The starting design is a 77-residue helical minibinder that sits against a YchJ-like middle NTF2-like domain-containing protein from Micrococcaceae.

Target sequence: MSAEACPCGLGLPYAECCGRAHQRFAATGELTAPTAEALMRSRFAAFARLGEADPNHDDGGAESAAMVAYLRATWAAEHRPSAADLTPTPAEPAARFTRLAVLSTQDGGPFQDRGVVEFVAVGEGEGGWFRLHETSRFRRDGGAWVYVDGEVR

Starting binder: NEMAEEILRIVREAYREGDEALEETLEALERRFRDRPGGRGLARALRSLARRIRENPFQRPQVLRILRRDLKEAEAQ

Here is the predicted structure of the unmutated complex.
Amino acid sequence: MSAEACPCGLGLPYAECCGRAHQRFAATGELTAPTAEALMRSRFAAFARLGEADPNHDDGGAESAAMVAYLRATWAAEHRPSAADLTPTPAEPAARFTRLAVLSTQDGGPFQDRGVVEFVAVGEGEGGWFRLHETSRFRRDGGAWVYVDGEVR
Amino acid sequence: NEMAEEILRIVREAYREGDEALEETLEALERRFRDRPGGRGLARALRSLARRIRENPFQRPQVLRILRRDLKEAEAQ
Repeated sequence: MSAEACPCGLGLPYAECCGRAHQRFAATGELTAPTAEALMRSRFAAFARLGEADPNHDDGGAESAAMVAYLRATWAAEHRPSAADLTPTPAEPAARFTRLAVLSTQDGGPFQDRGVVEFVAVGEGEGGWFRLHETSRFRRDGGAWVYVDGEVR
Repeated sequence: NEMAEEILRIVREAYREGDEALEETLEALERRFRDRPGGRGLARALRSLARRIRENPFQRPQVLRILRRDLKEAEAQ
């Protein structure tokens, strides 16, 4: 447990990094990321956990369902994907996100209500490895940071 | 369905070669198939997916999984 690194790349164990945000939300419904960057990293980690889930070897879909719920709760409602779009199945597994590099941020601080994060995410999926370079926009809805949309670079 | 299989082959090839114009590929396929017999549902699925990945780039790596599902649903109509 303590050796499992957080996928977000900050060098901390998952349980002490993005896992805190995931667990708090699962336990109470509270969204706790203090900045746009922290939210973006926690969402990357949720996607990475979805790609690492093995319905044949762990507690089935419980972790996947928790990560899907977290992703949907941190998505601006007007762009929120369906649970079906986010939920992998044994026949159709999720792409496996493996590495994240945050390149820049604009605003998005603890006392601001909008932010932009530029990042590169890398992984492997059905079509082979992939690289996503995105500039993503974030805002506060009801005091919590949510992902709005982004531009692929 | 031969059209659905062709669509998947083309998207897989575009995805493998790089993802810079993936949504443009989906839109081009939508235009190619929307007026063919039996193609209207498939075209609708392509247009919807292109919009979703443009709005939500984190879904781009999942495009083949989502498309396969959506095309099957369109064929069942």

The binder's loop from N56 to Q62 lies across the target, with F58 in a largely aromatic pocket. Arginines on the binder's helices pair with target D85 and E126. All structures and binding effects here come from computation, not experiment. Each trial is compared with the baseline, the best design so far, and its mutations are kept only if it becomes the new baseline.

## Trial 1

What does D19E+R54Y do to the starting design?

It is predicted to be strongly harmful. Binder D19 and R54 only graze target R131 and G150, respectively, and the variant cannot be placed reliably on the target. Such faint contacts do not explain the loss.

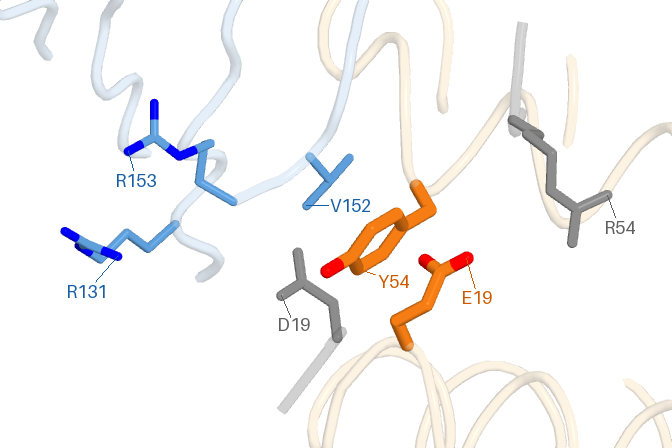
D19E+R54Y laid onto the earlier pose near target R131, V152 and R153, with old side chains gray, new ones orange and target residues blue. Throughout, dashed lines are the polar contacts of just the one model drawn; a bond that most other predictions lack is treated as absent in the text.

## Trial 2

How does N56S+R68N fare?

It gives a poorer predicted binder. In the baseline, N56 hydrogen-bonds to target W75 and the H79 backbone, while binder R68 forms a salt bridge with target E126. Shorter side chains may give up these links, but the variant's placement is too uncertain to tell.

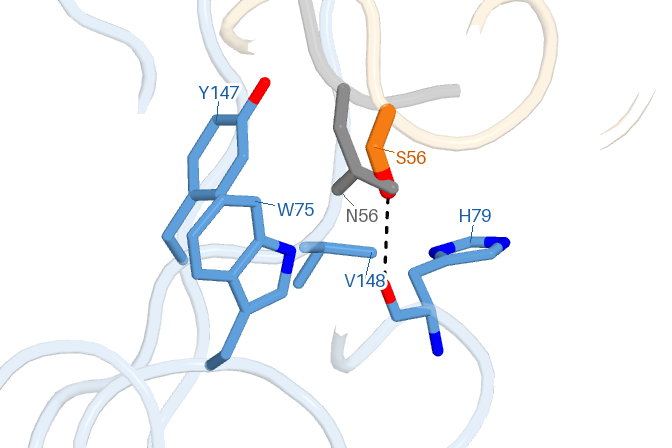
N56S beside target W75, H79, Y147 and V148.

## Trial 3

What follows from D19I?

The mutation is predicted to be highly beneficial and enters the baseline. Where aspartate hardly reaches target R131, isoleucine lies against the strand residues F130, R131 and L132. A nonpolar side chain probably covers this surface without the cost of stripping water from a charge.

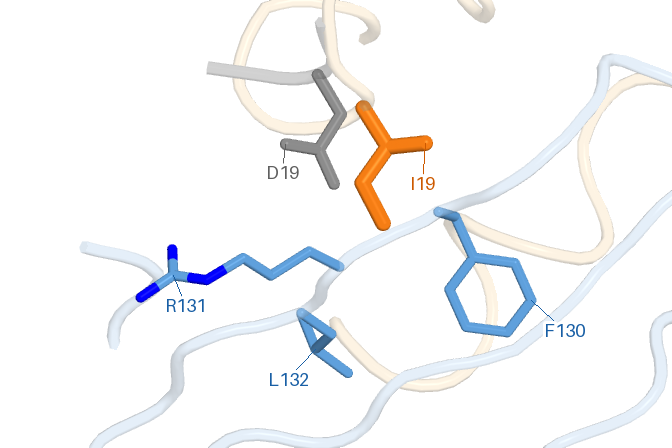
D19I with target F130, R131 and L132.

## Trial 4

How does I19V+N56Y compare with the baseline?

It is a much poorer predicted binder, with no dependable bound model. Valine may cover less of the target's F130 to L132 strand, and tyrosine may be too bulky for asparagine's place beside target W75 and H79. The two effects cannot be separated.

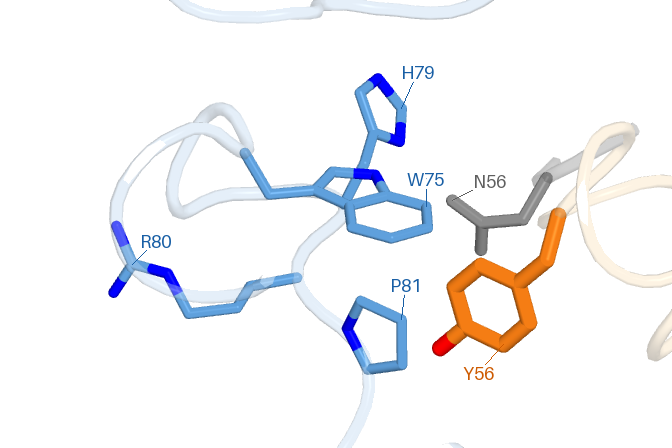
N56Y near target W75, H79, R80 and P81.

## Trial 5

What happens with F58A?

It is predicted to be severely deleterious. Binder F58 nestles among target F47, F97, F119 and L132, and without its ring no convincing complex emerges. Alanine is presumably too short to reach into the pocket.

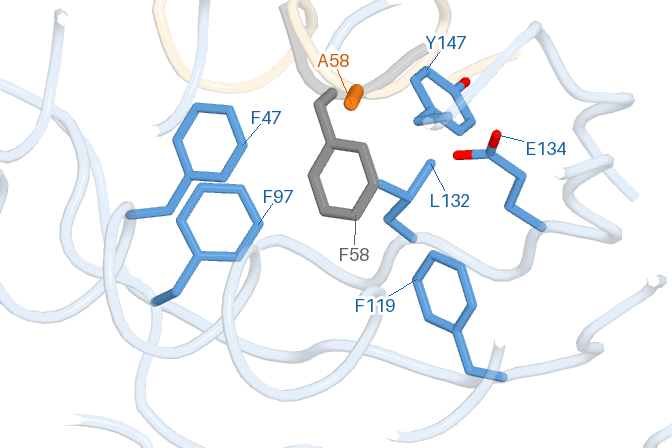
F58A laid onto the earlier pose, among target F47, F97, F119, L132, E134 and Y147.

## Trial 6

What is the effect of I19L+R60K?

The pair is predicted to be harmful. Leucine keeps isoleucine's contacts with target F130 and L132 but loses R131, while lysine rests on target V152 as arginine does. This suggests that shape matters at binder position 19, though R60K may share the blame.

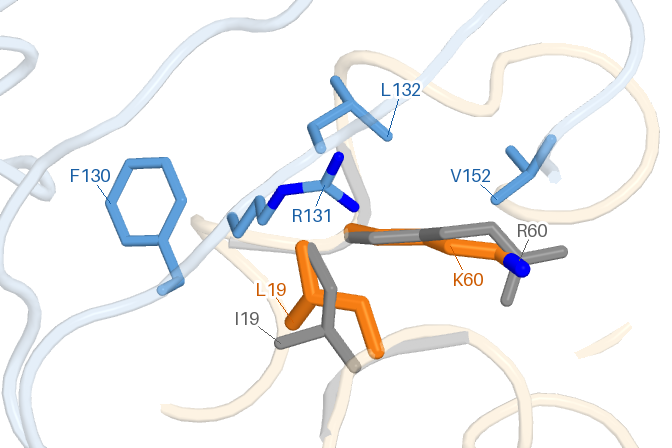
I19L+R60K with target F130, R131, L132 and V152.

## Trial 7

Where does F58W+Q59L leave the design?

It yields a better predicted binder, which becomes the baseline. Tryptophan keeps phenylalanine's partners, adds target F44, W75 and Y147, and hydrogen-bonds to target E134. Its larger ring system and NH group seem suited to a greasy pocket containing an acid. Binder L59 also settles against target P81, which glutamine only brushes, so either mutation could contribute.

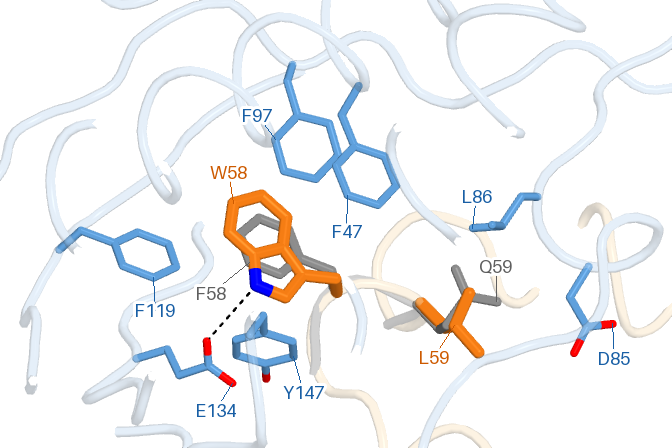
F58W+Q59L among target F47, D85, L86, F97, F119, E134 and Y147.

## Trial 8

How does the design respond to R16M?

The mutation is predicted to be neutral and is not kept. Both side chains merely skim target G127, so this position probably contributes little. Binder R12 gains a hydrogen bond to the backbone of target E126, without evident benefit.

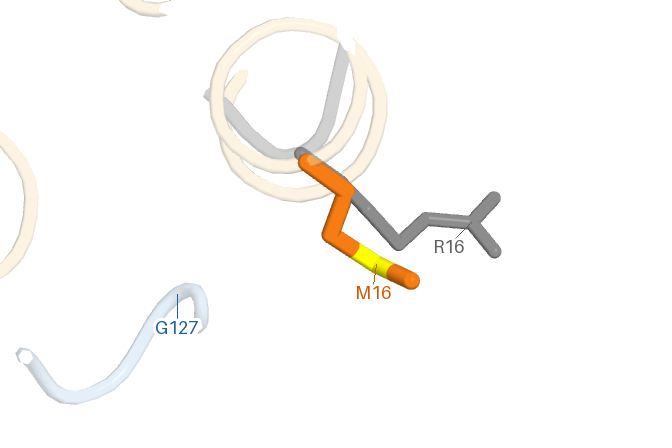
R16M near target G127.

## Trial 9

What does W58F do?

This reversal is predicted to be deleterious. Phenylalanine retains target F47, F97, F119 and L132, but loses F44, W75, Y147 and the hydrogen bond to E134. Because binder L59 stays in place, the comparison isolates tryptophan's advantage over phenylalanine.

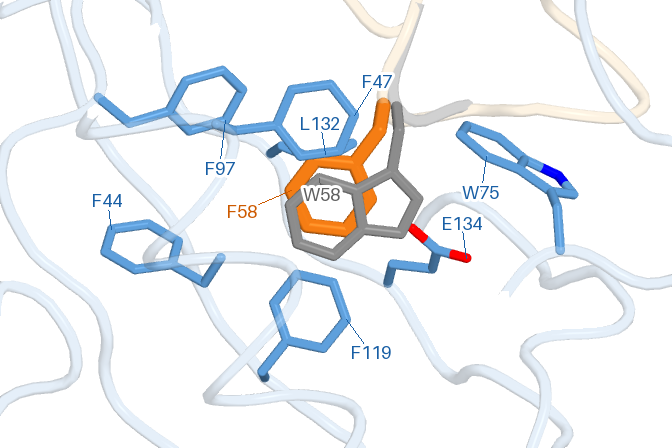
W58F among target F44, F47, W75, F97, F119, L132 and E134.

## Trial 10

What comes of N56A+Q62N?

The pair is predicted to be helpful, and both mutations join the baseline. Alanine still touches target W75 but gives up the hydrogen bonds to W75 and H79, which are evidently dispensable here. Binder N62 keeps glutamine's packing and backbone hydrogen bond at target A95 while letting go of A94.

Elsewhere, binder I19 gains contact with target R131, and binder L59 with target D85 and L86. The smaller side chains may let the loop seat more closely, although neither can be credited alone.

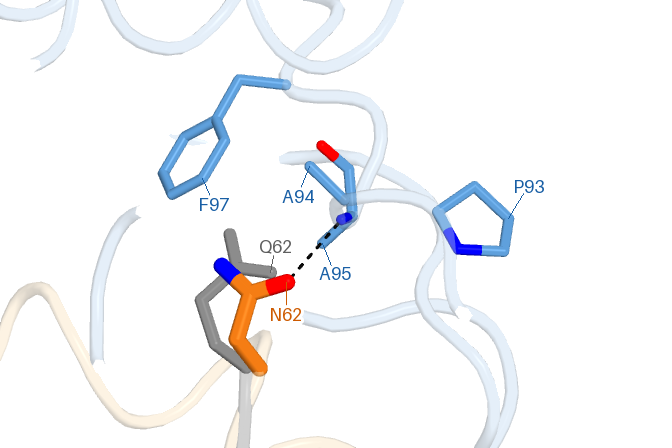
Q62N beside target P93, A94, A95 and F97.

## Trial 11

How does R60M turn out?

It is predicted to be harmless, and the baseline stands. Arginine leans on target V152, whereas methionine leans on F130. Binder I19 shifts the other way, leaving the target's F130 to L132 strand for V152, and binder Y15 picks up target G128. The exchange of partners may explain the even result.

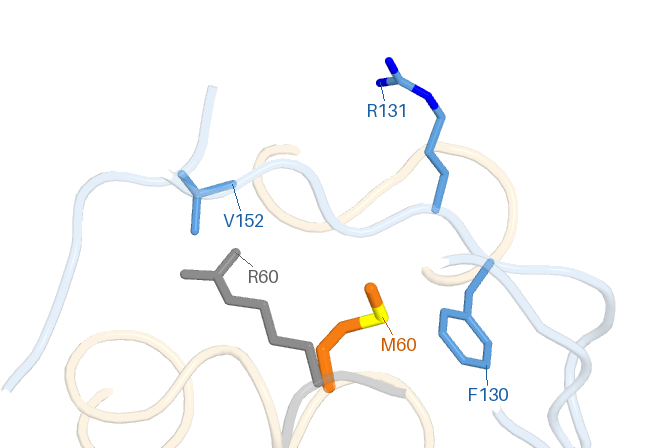
R60M with target F130, R131 and V152.

## Trial 12

What is the outcome of A56L+I66M?

The variant is a far poorer predicted binder. Leucine reaches beyond target W75 to H79 and P81, while binder L59 loses target P81, D85 and L86. Methionine, like isoleucine, contacts target D85. Bulk at binder position 56 plausibly displaces L59, but I66M may also carry a cost.

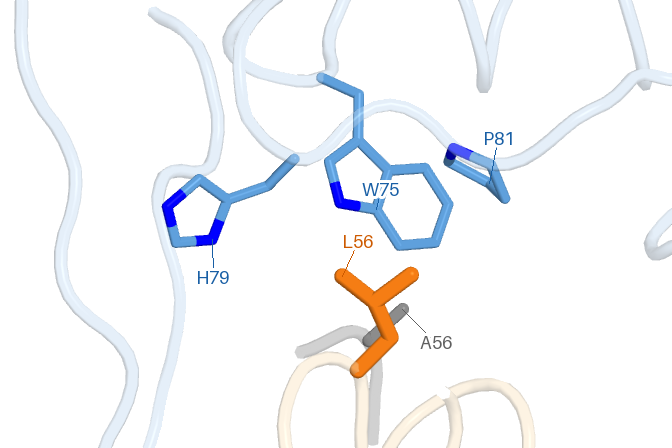
A56L beside target W75, H79 and P81.

## Trial 13

How does E55A+W58E affect the design?

The combination is predicted to be neutral and is not adopted. Binder position 55 stays at the fringe, near target H79 and D149. E58 loses much of tryptophan's packing and lies close to the like-charged target E134, yet it retains target F47, W75 and Y147 and forms a salt bridge with target R43.

That bridge may offset the losses, as may new contacts from binder E20 to target R153 and binder A56 to target P81. Compensation from E55A is also possible.

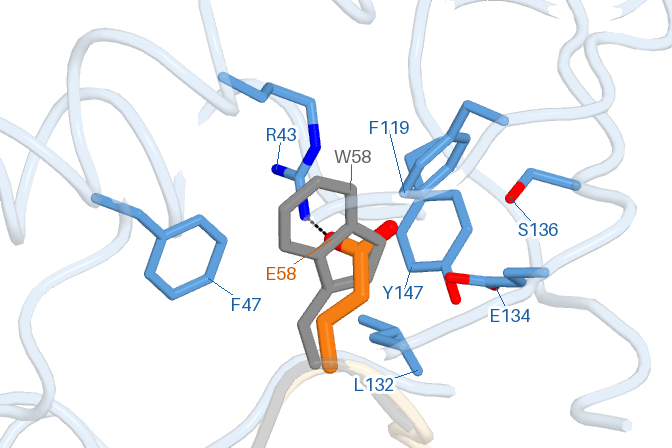
W58E among target R43, F47, F119, L132, E134, S136 and Y147.

## Trial 14

What results from P61V+R65H?

Together they are predicted to be very harmful. Valine keeps proline's contacts with target F97 and F130 and adds A95, but lacks the ring that restrains a loop. Histidine still meets target E92 but loses arginine's hydrogen bonds to the backbone of target D85 and T87. Binder W58 also loses its bond to target E134. A looser loop, lost anchoring or both could be responsible.

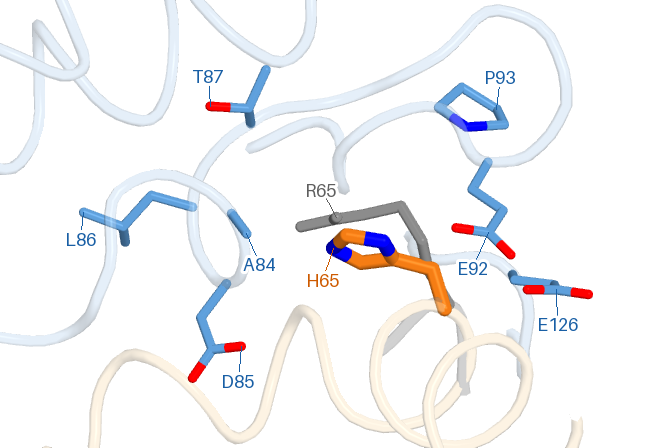
R65H with target A84, D85, L86, T87, E92, P93 and E126.

## Trial 15

Where does L59Q+R69K stand against the baseline?

It is a much poorer predicted binder. Glutamine keeps target L86 and hydrogen-bonds to the D85 backbone, but lacks leucine's contact with P81. Lysine only grazes target A84 and E92, forfeiting arginine's backbone hydrogen bond to A84 and salt bridge with D85. Binder W58 gains target M40, which is not enough to compensate. Charge alone may not suffice at position 69, though the pairing leaves this uncertain.

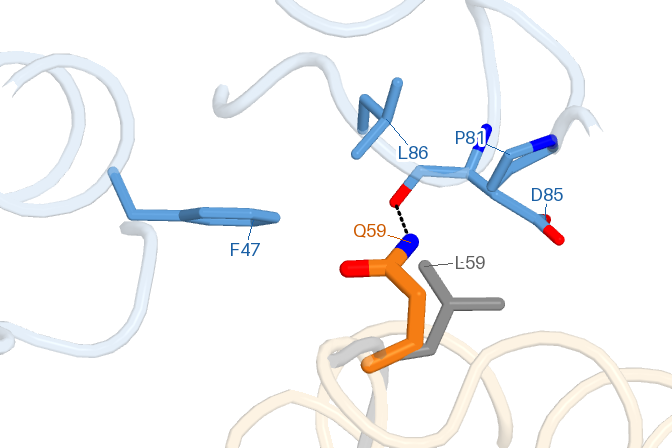
L59Q near target F47, P81, D85 and L86.

## Trial 16

What does E20R bring?

It is predicted to be neutral, so E20 stays. Glutamate scarcely meets target V152 and R153, while arginine lies against R153. Repulsion between the positive charges may cancel any gain from packing.

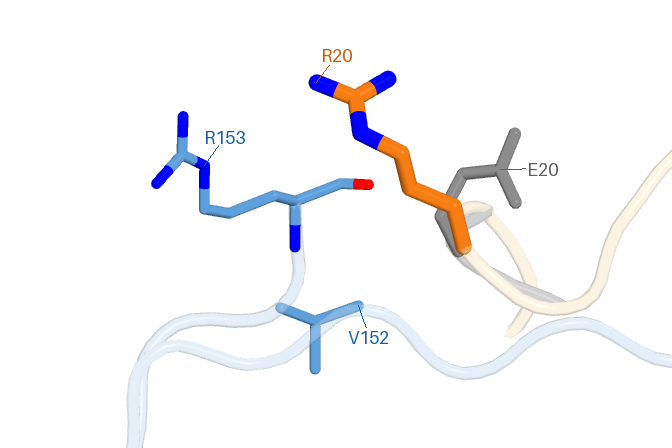
E20R beside target V152 and R153.

## Trial 17

How does I66R fare?

It is predicted to be strongly deleterious. Arginine preserves isoleucine's contact with target D85, adding a salt bridge to it and a hydrogen bond to the A84 backbone. Around it, binder R69 replaces R68 as the partner of target E92 and stops packing against target A84, while binder Y15 gains target G128. The contacts do not readily explain so large a loss, though crowding another charge among binder R65, R68 and R69 may be costly.

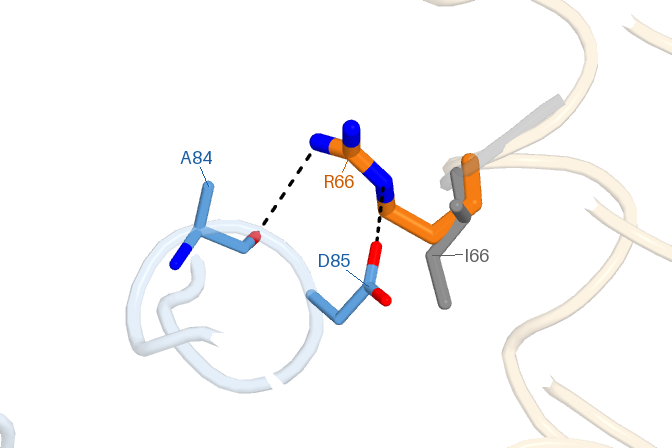
I66R with target A84 and D85.

## What the target wants

The best design overall comes from trial 10. It carries D19I+N56A+F58W+Q59L+Q62N and is a far better predicted binder than the start.

Final binder: NEMAEEILRIVREAYREGIEALEETLEALERRFRDRPGGRGLARALRSLARRIREAPWLRPNVLRILRRDLKEAEAQ

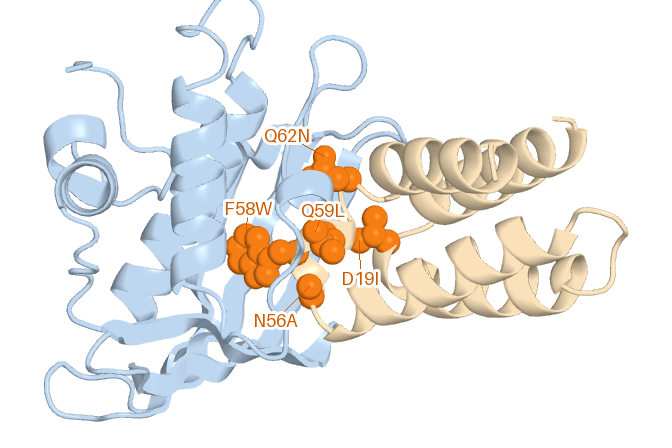
The whole final complex, with the target pale blue, the binder pale orange and side chains that differ from the start as orange spheres.

The predictions favor a binder loop that reaches into the pocket around target F47. At binder position 58, tryptophan beats phenylalanine and alanine does very badly, while glutamate is tolerated alongside E55A, perhaps through target R43. At binder position 19, they favor nonpolar isoleucine against the target's F130 to L132 strand.

Paired mutations give less certain support for the binder's small A56, nonpolar L59, rigid P61 and hydrogen-bonding N62, and for R65 and R69 gripping the target backbone from A84 to T87. Binder positions 16, 20 and 60 tolerate the single mutations tried. The predictions argue against an emptied pocket, an acid at 19, arginine in place of I66 and, probably, bulk at 56, even where a mutation adds contacts of its own.